# Fitting a minibinder to an exposed strand of acylphosphatase

An exposed β-strand poses a mixed chemical problem. Its backbone needs hydrogen-bond partners once water is displaced, while its side chains place greasy and charged groups close together. A 63-residue minibinder meets such a site here, on an acylphosphatase from Actinomycetes. All structures are computer models, and the effects on binding are predicted from them, not measured.

Target sequence: MKPVPGAPEVPDYGRHMQGHDSHRSVRATIWVRGRVQQVGFRWWTRARALEIGLTGYTSNLGDGRVQVVAEGSRADCERLLAALRGPGTPGQVSGVTEIWTAVGDGYEGFAIR

Starting binder: QRLIDVSKLSPEERRLFDELLDGPGSVELNPAVRAEVVTEEGRIDAAAMMRYIRRELAERRAR

A model of the two together, with the target as the first chain:
């Protein structure tokens, strides 16, 4: 469904329209250090991302970190980042590094990889 | 905040960008690079990252 140009539209309480028109999506790539593998961290992260309305993925890295890639509005990505730094995570986060880039071809949903 | 548009990077820039984000020479595992390009809050500064990449490539080409 596409919003009709020039006409008022009913607010869409779905989080995202497919990258069309009004606001530029961004990508946050995030690395999380700590006791974050084998504690349900990736599933927790996916749940938060879906609640916010982000697409992307999260993955365990071979060195013990978790990578999180999220696409959506800057504000929504910042909300996820705040959640990752906040007190509610499984395990124990000891540090977070992130970089902000322009989006690429996009993601469907939010996957655990 | 400035974004890095990876679609605008040359192939050599993109390879170094990717190396800096993951692996043994990454920002996370190299304290000197981390001190140069990552803020105290843990954000990679886009301008600092691009300055580092351009300098490193210039040095590699001169070798």
């Amino acid at each position: 469904m596409k919003p009709v140009p020039g006409a008022p539209e009913v607010p869409d309480y779905g989080r995202h329209m497919q990258g069309h028109d009004s606001h530029r999506s961004v990508r946050a790539t995030i690395w999380v250090r700590g006791r974050v593998q084998q504690v349900g961290f990736r599933w927790w992260t996916r749940a938060r991302a879906l609640e916010i309305g982000l697409t992307g993925y999260t993955s365990n890295l071979g060195d013990g970190r978790v990578q999180v890639v999220a696409e959506g509005s800057r504000a929504d990505c910042e909300r996820l980042l705040a959640a990752l730094r906040g007190p509610g995570t499984p395990g124990q986060v000891s540090g977070v590094t992130e970089i902000w880039t322009a989006v690429g071809d996009g993601y469907e949903g939010f996957a655990i990889r | 905040q400035r974004l890095i548009d990876v679609s605008k990077l040359s192939p050599e820039e993109r390879r170094l960008f990717d190396e800096l984000l993951d692996g043994p020479g990454s920002v996370e595992l190299n304290p000197a690079v981390r001190a140069e390009v990552v803020t105290e809050e843990g954000r990679i500064d886009a301008a600092a990252m691009m300055r580092y990449i351009r300098r490193e490539l210039a040095e590699r080409r001169a070798r």

Binder loops hydrogen-bond to the backbone of target E98, W100 and A102, while the first helix covers target W31 and I99. Each mutant is compared with the parent, meaning the best design so far, and all replacements are in the binder.

## L3→Y

L3, in the binder's N-terminal loop, rests against target V26, W100 and T101. Tyrosine is disfavored by the calculation, and leucine stays. The mutant has no reliable placement on the target, so I can only suggest that this parent accommodates the larger ring poorly.

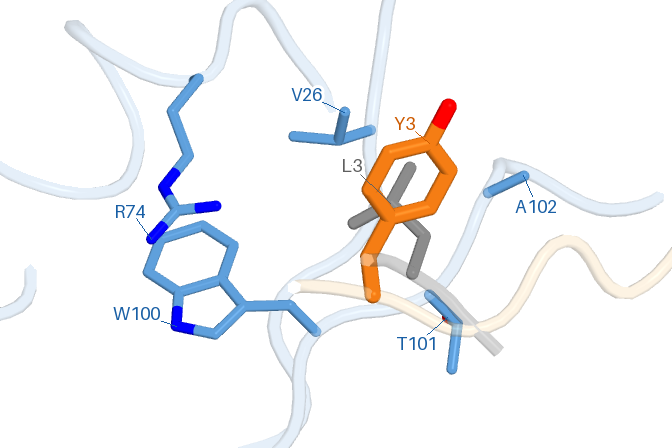
L3→Y, with the old side chain in gray, the new one in orange, and target V26, R74, W100, T101 and A102 in blue. Throughout, dashed lines are the polar contacts of just the one model drawn; the text counts only contacts that most of the models share.

## L21→I

L21 reaches from the binder's first helix to target W31 and I99. With isoleucine, predicted binding is essentially unchanged, and the parent is retained. The isomer touches the same residues, so in this setting it seems to supply equivalent hydrophobic surface.

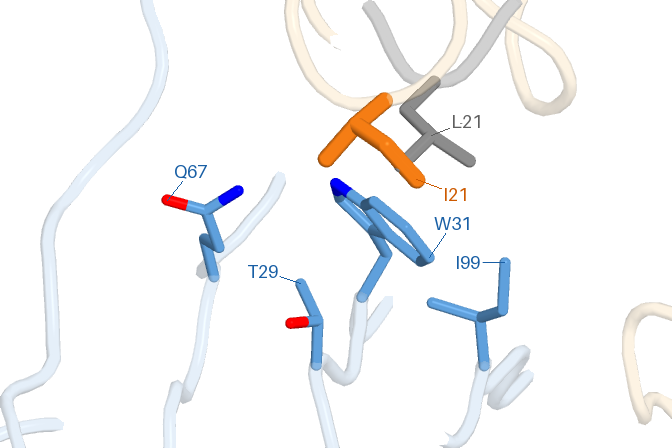
L21→I beside target T29, W31, Q67 and I99.

## E28→F

Binder loop residue E28 forms a salt bridge with target R33, lies against R65 and T97, and hydrogen-bonds to that threonine. The modelled interaction gets much stronger with phenylalanine, and this mutant becomes the parent.

The ring gives up the polar bonds, stays against target R65 and T97, and adds W31. Covering the tryptophan and the nonpolar parts of its neighbors probably pays better than a salt bridge that competes with water. Elsewhere, binder G42 gains a backbone hydrogen bond to target T97, and binder M49 meets target I99. Binder R34 loses both its hydrogen bond to target T97 and its unfavorable closeness to target R33, while binder E41 loses its backbone bond to target R85. These adjustments may share in the effect.

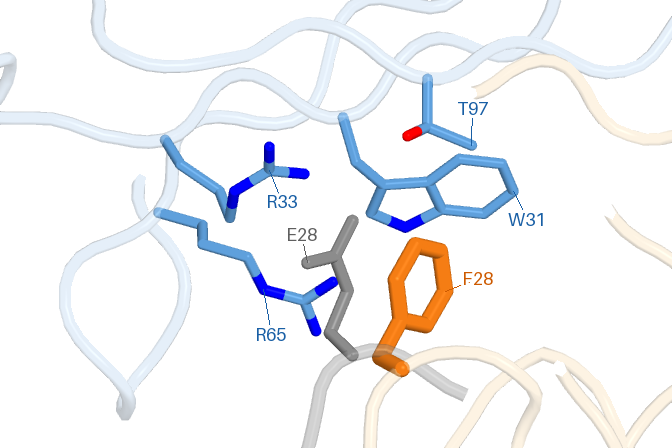
E28→F among target W31, R33, R65 and T97.

## L21→S

Binder L21 contacts target I99 and now shares target W31 with binder F28. Serine is predicted to weaken binding greatly and is not kept. No dependable bound arrangement emerges; a small hydroxyl side chain presumably leaves this hydrophobic patch poorly covered.

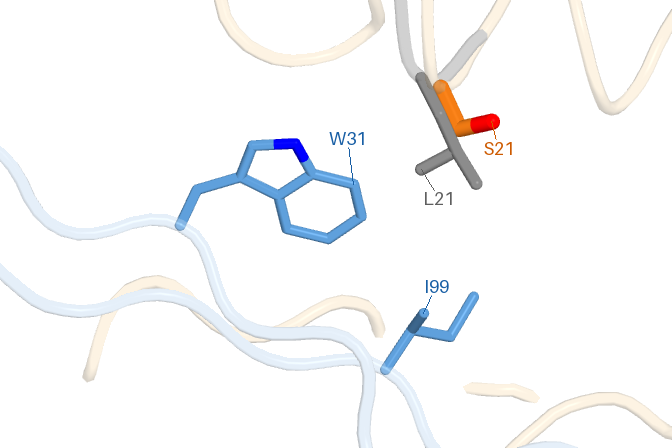
L21→S laid onto the parent's pose, with target W31 and I99.

## R43→D

R43, in a binder loop, lies against target E98 and forms a salt bridge with it, though it also sits near the positive target R85. The calculation strongly disfavors aspartate, so arginine remains. The mutant's position is uncertain, but exchanging attraction to E98 for repulsion would plausibly outweigh any relief near R85.

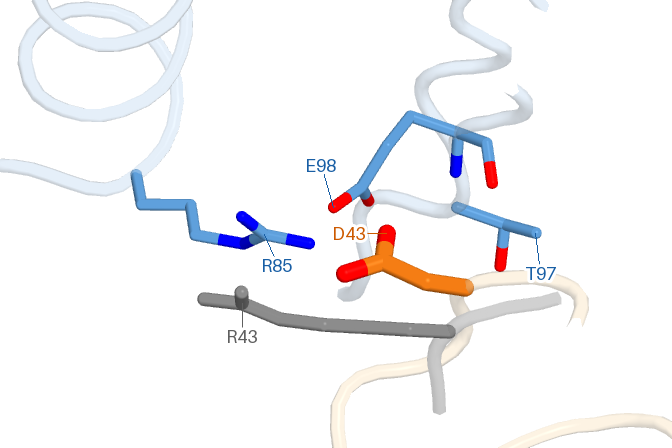
R43→D superimposed on the parent's pose, with target R85, T97 and E98.

## I4→Y

Binder I4 pairs its loop backbone with the backbone of target W100 and A102. Tyrosine makes the modelled interaction much weaker and is dropped. The model cannot settle on a complex. Although these hydrogen bonds belong to the main chain, a β-branched side chain may help hold it in the extended shape they need.

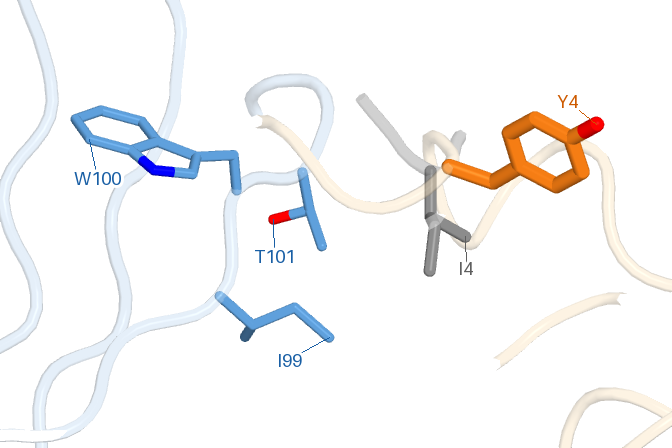
I4→Y laid onto the parent's pose, near target I99, W100 and T101.

## D5→M

Next along the binder loop, D5 touches target A102. Methionine is predicted to weaken binding, and aspartate stays. The A102 contact survives, while binder I4 gains contact with target I99 and binder V6 with target T101. The contacts therefore do not explain the loss.

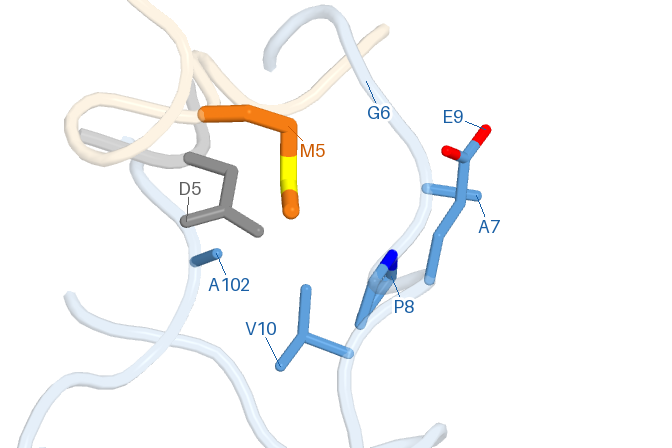
D5→M with target A102 and the stretch from G6 to V10.

## L21→M

The binder's L21 presents a compact, branched surface to target W31 and I99. Methionine is heavily disfavored by the calculation, leaving the parent in place. There is no trustworthy pose to inspect, but hydrophobicity alone appears insufficient: a longer, more flexible chain may fit the patch less well.

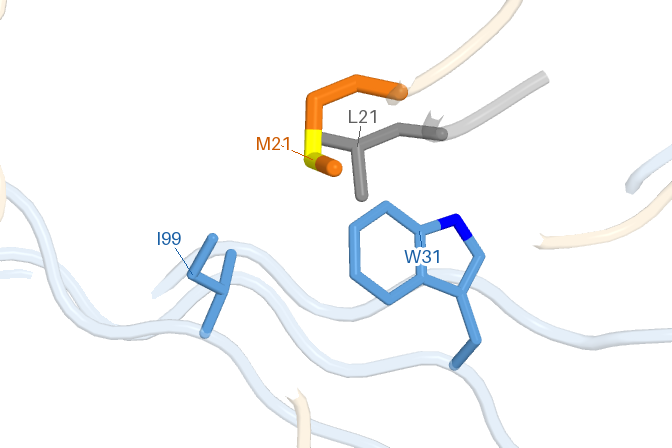
L21→M next to target W31 and I99.

## F17→Y

F17, one helical turn from L21 in the binder, leans on target I99. Adding a hydroxyl is predicted to weaken binding sharply, so phenylalanine is kept. The binder shifts, the tyrosine only grazes target I99 and T101, and binder L21 loses I99. The cost of burying a polar group may be what displaces the helix.

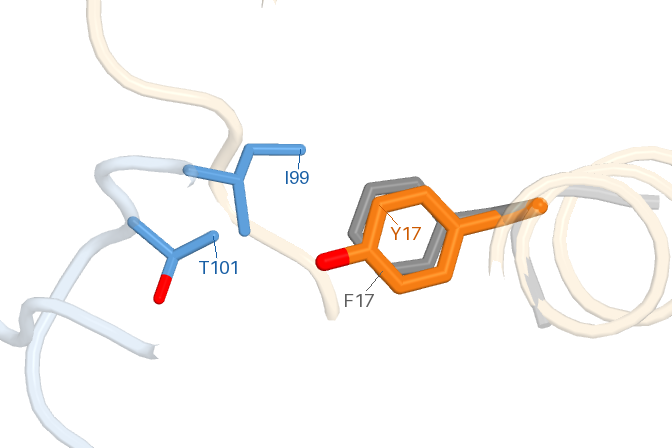
F17→Y with target I99 and T101.

## L21→I again

Binder L21 still spans target W31 and I99, but the parent has acquired F28 since isoleucine was first tried. This time the modelled interaction gets far weaker, and leucine remains. Isoleucine reaches W31 but loses I99. Perhaps the interface around F28 leaves less freedom to adjust to a differently branched side chain.

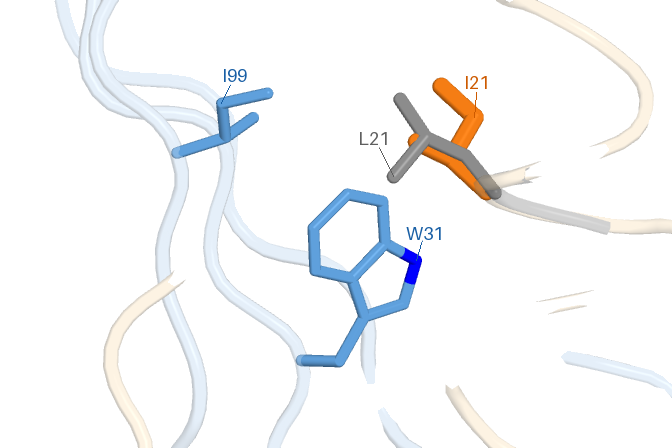
L21→I alongside target W31 and I99.

## V6→L

V6, in the binder's N-terminal loop, only brushes target T101. The calculation strongly disfavors leucine, which is discarded. With the binding geometry unresolved, one guess is that the longer side chain disturbs how the loop lies along the strand.

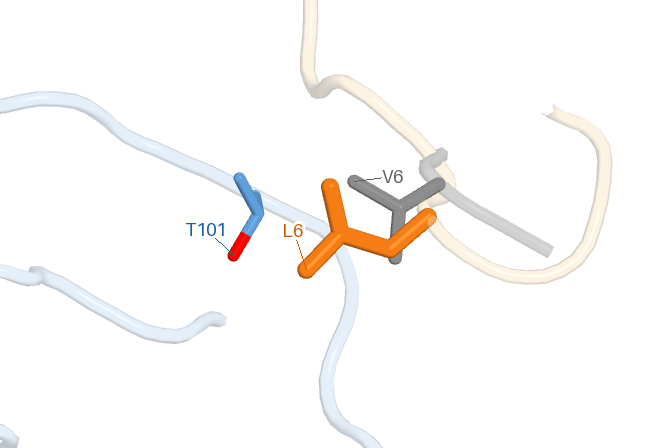
V6→L near target T101.

## I4→H

Binder I4 supplies main-chain hydrogen bonds to target W100 and A102. Histidine is predicted to weaken binding severely, and isoleucine stays. As with tyrosine, the complex cannot be modelled with confidence, which suggests that a flat ring supports this backbone pairing less well than a branched aliphatic group.

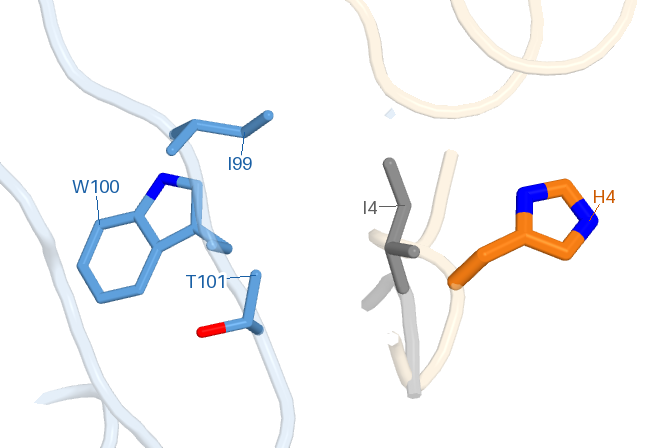
I4→H superimposed on the parent's pose, with target I99, W100 and T101.

## V6→N

Binder V6 makes only glancing contact with target T101. With asparagine the modelled interaction is much weaker, so the parent stands. The new side chain touches T101 just as lightly, leaving the contacts uninformative; the loop's conformational preferences may matter more.

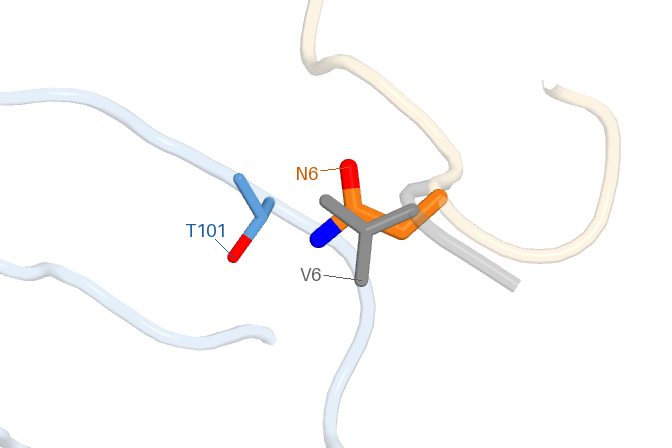
V6→N beside target T101.

## V6→P

The same binder valine, at the fringe of target T101, now becomes proline. This replacement is favored by the calculation and joins F28 in the parent. Proline sits properly against T101. Its ring also restricts the backbone, and may preorganize the loop in a way that leucine and asparagine cannot.

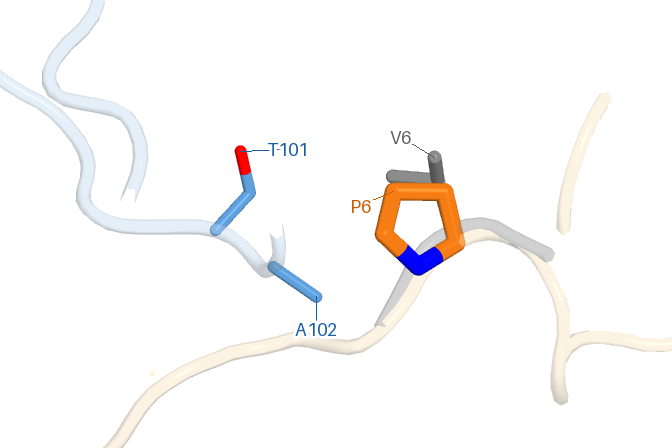
V6→P with target T101 and A102.

## L29→Y

L29 follows F28 in the binder loop and has no consistent contact with the target. Tyrosine is predicted to weaken binding and is not carried forward. It does form a hydrogen bond to target D63, but that may fail to repay the cost of removing water from the carboxylate or rearranging the loop.

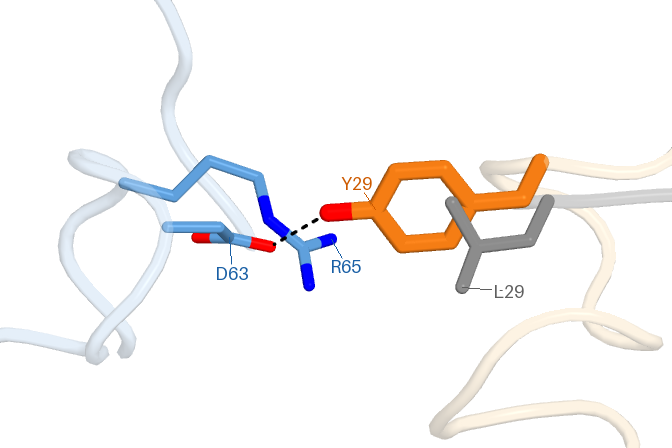
L29→Y near target D63 and R65.

## E41→I

Binder loop residue E41 just skims target R85 and V96. The modelled interaction gets far weaker with isoleucine, so glutamate is retained. No convincing pose results. The acid may offer longer-range attraction to R85, or suit the loop that presents binder G42, R43 and I44 to the strand.

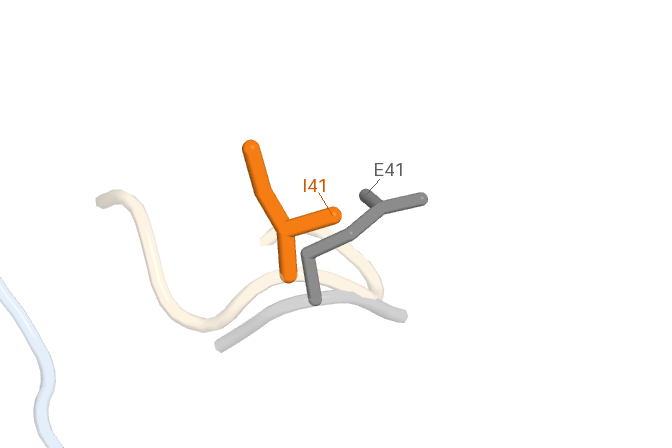
E41→I, with no target residue close enough to be drawn.

## L3→Y again

Binder L3 still lies against target V26, W100 and T101, now in a parent carrying F28 and P6. Here tyrosine is predicted to strengthen binding, and the mutant becomes the parent.

The ring keeps target W100 and T101 and exchanges V26 for A102. Since the calculation disfavors this replacement in the starting design, its value depends on context. Nearby P6 may set the binder loop to receive the ring, although its influence cannot be separated from that of F28.

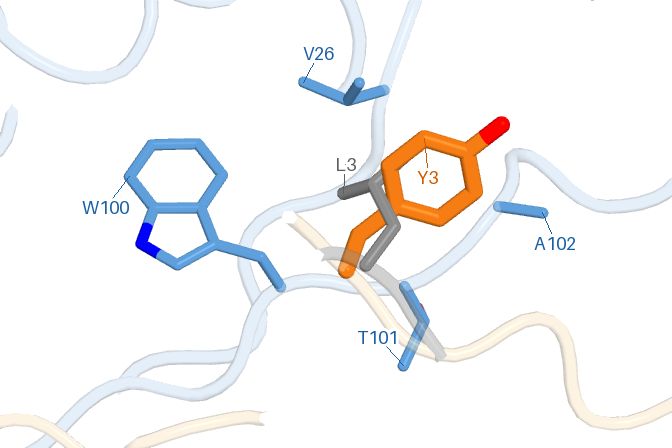
L3→Y among target V26, W100, T101 and A102.

## P6→I

Binder P6 rests on target T101. Isoleucine is disfavored by the calculation, and proline stays. The T101 contact persists, which supports the idea that proline contributes backbone shape as well as contact surface.

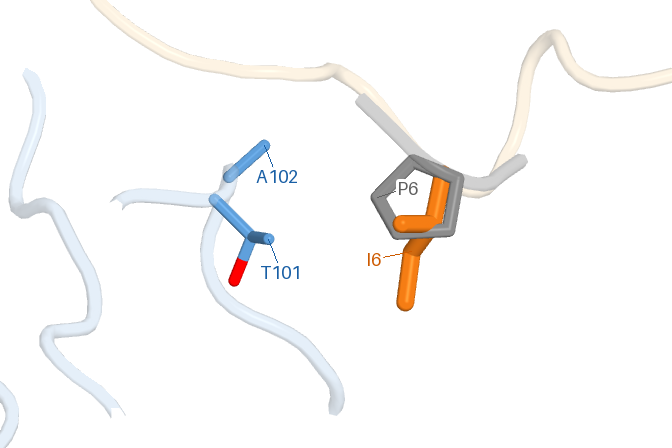
P6→I beside target T101 and A102.

## L3→Y, V6→P and E28→F together

The best design carries these three replacements. The calculation favors it by a wide margin over the starting binder, and its interface is predicted with confidence.

Final binder: QRYIDPSKLSPEERRLFDELLDGPGSVFLNPAVRAEVVTEEGRIDAAAMMRYIRRELAERRAR

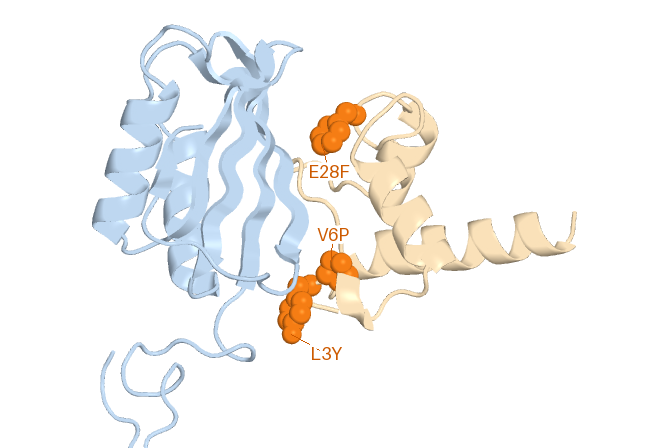
The whole final complex, with the target in pale blue, the binder in pale orange, and the side chains from L3→Y, V6→P and E28→F as orange spheres.

The predictions favor a binder that pairs with the target backbone from E98 to A102 and covers the adjoining hydrophobic surface. Binder I4 and I44 provide the pairing, with G42 bonding to target T97. Binder F17, L21, I44 and M49 gather around target I99, while L21 and an aromatic ring at position 28 cover target W31. In the N-terminal loop, the preferred residues are proline at 6, aspartate over methionine at 5, and tyrosine at 3 once P6 and F28 are present. Position 43 is best left positive, facing target E98, and position 41 as glutamate.

The calculations argue against a hydroxyl on binder F17, tyrosine or histidine at position 4, tyrosine at 29, and, with F28 in place, even conservative departures from leucine at 21. They also caution against treating an extra contact as a gain in itself: this site appears to prefer side chains that fit closely while preserving the shape of the loops that meet its strand.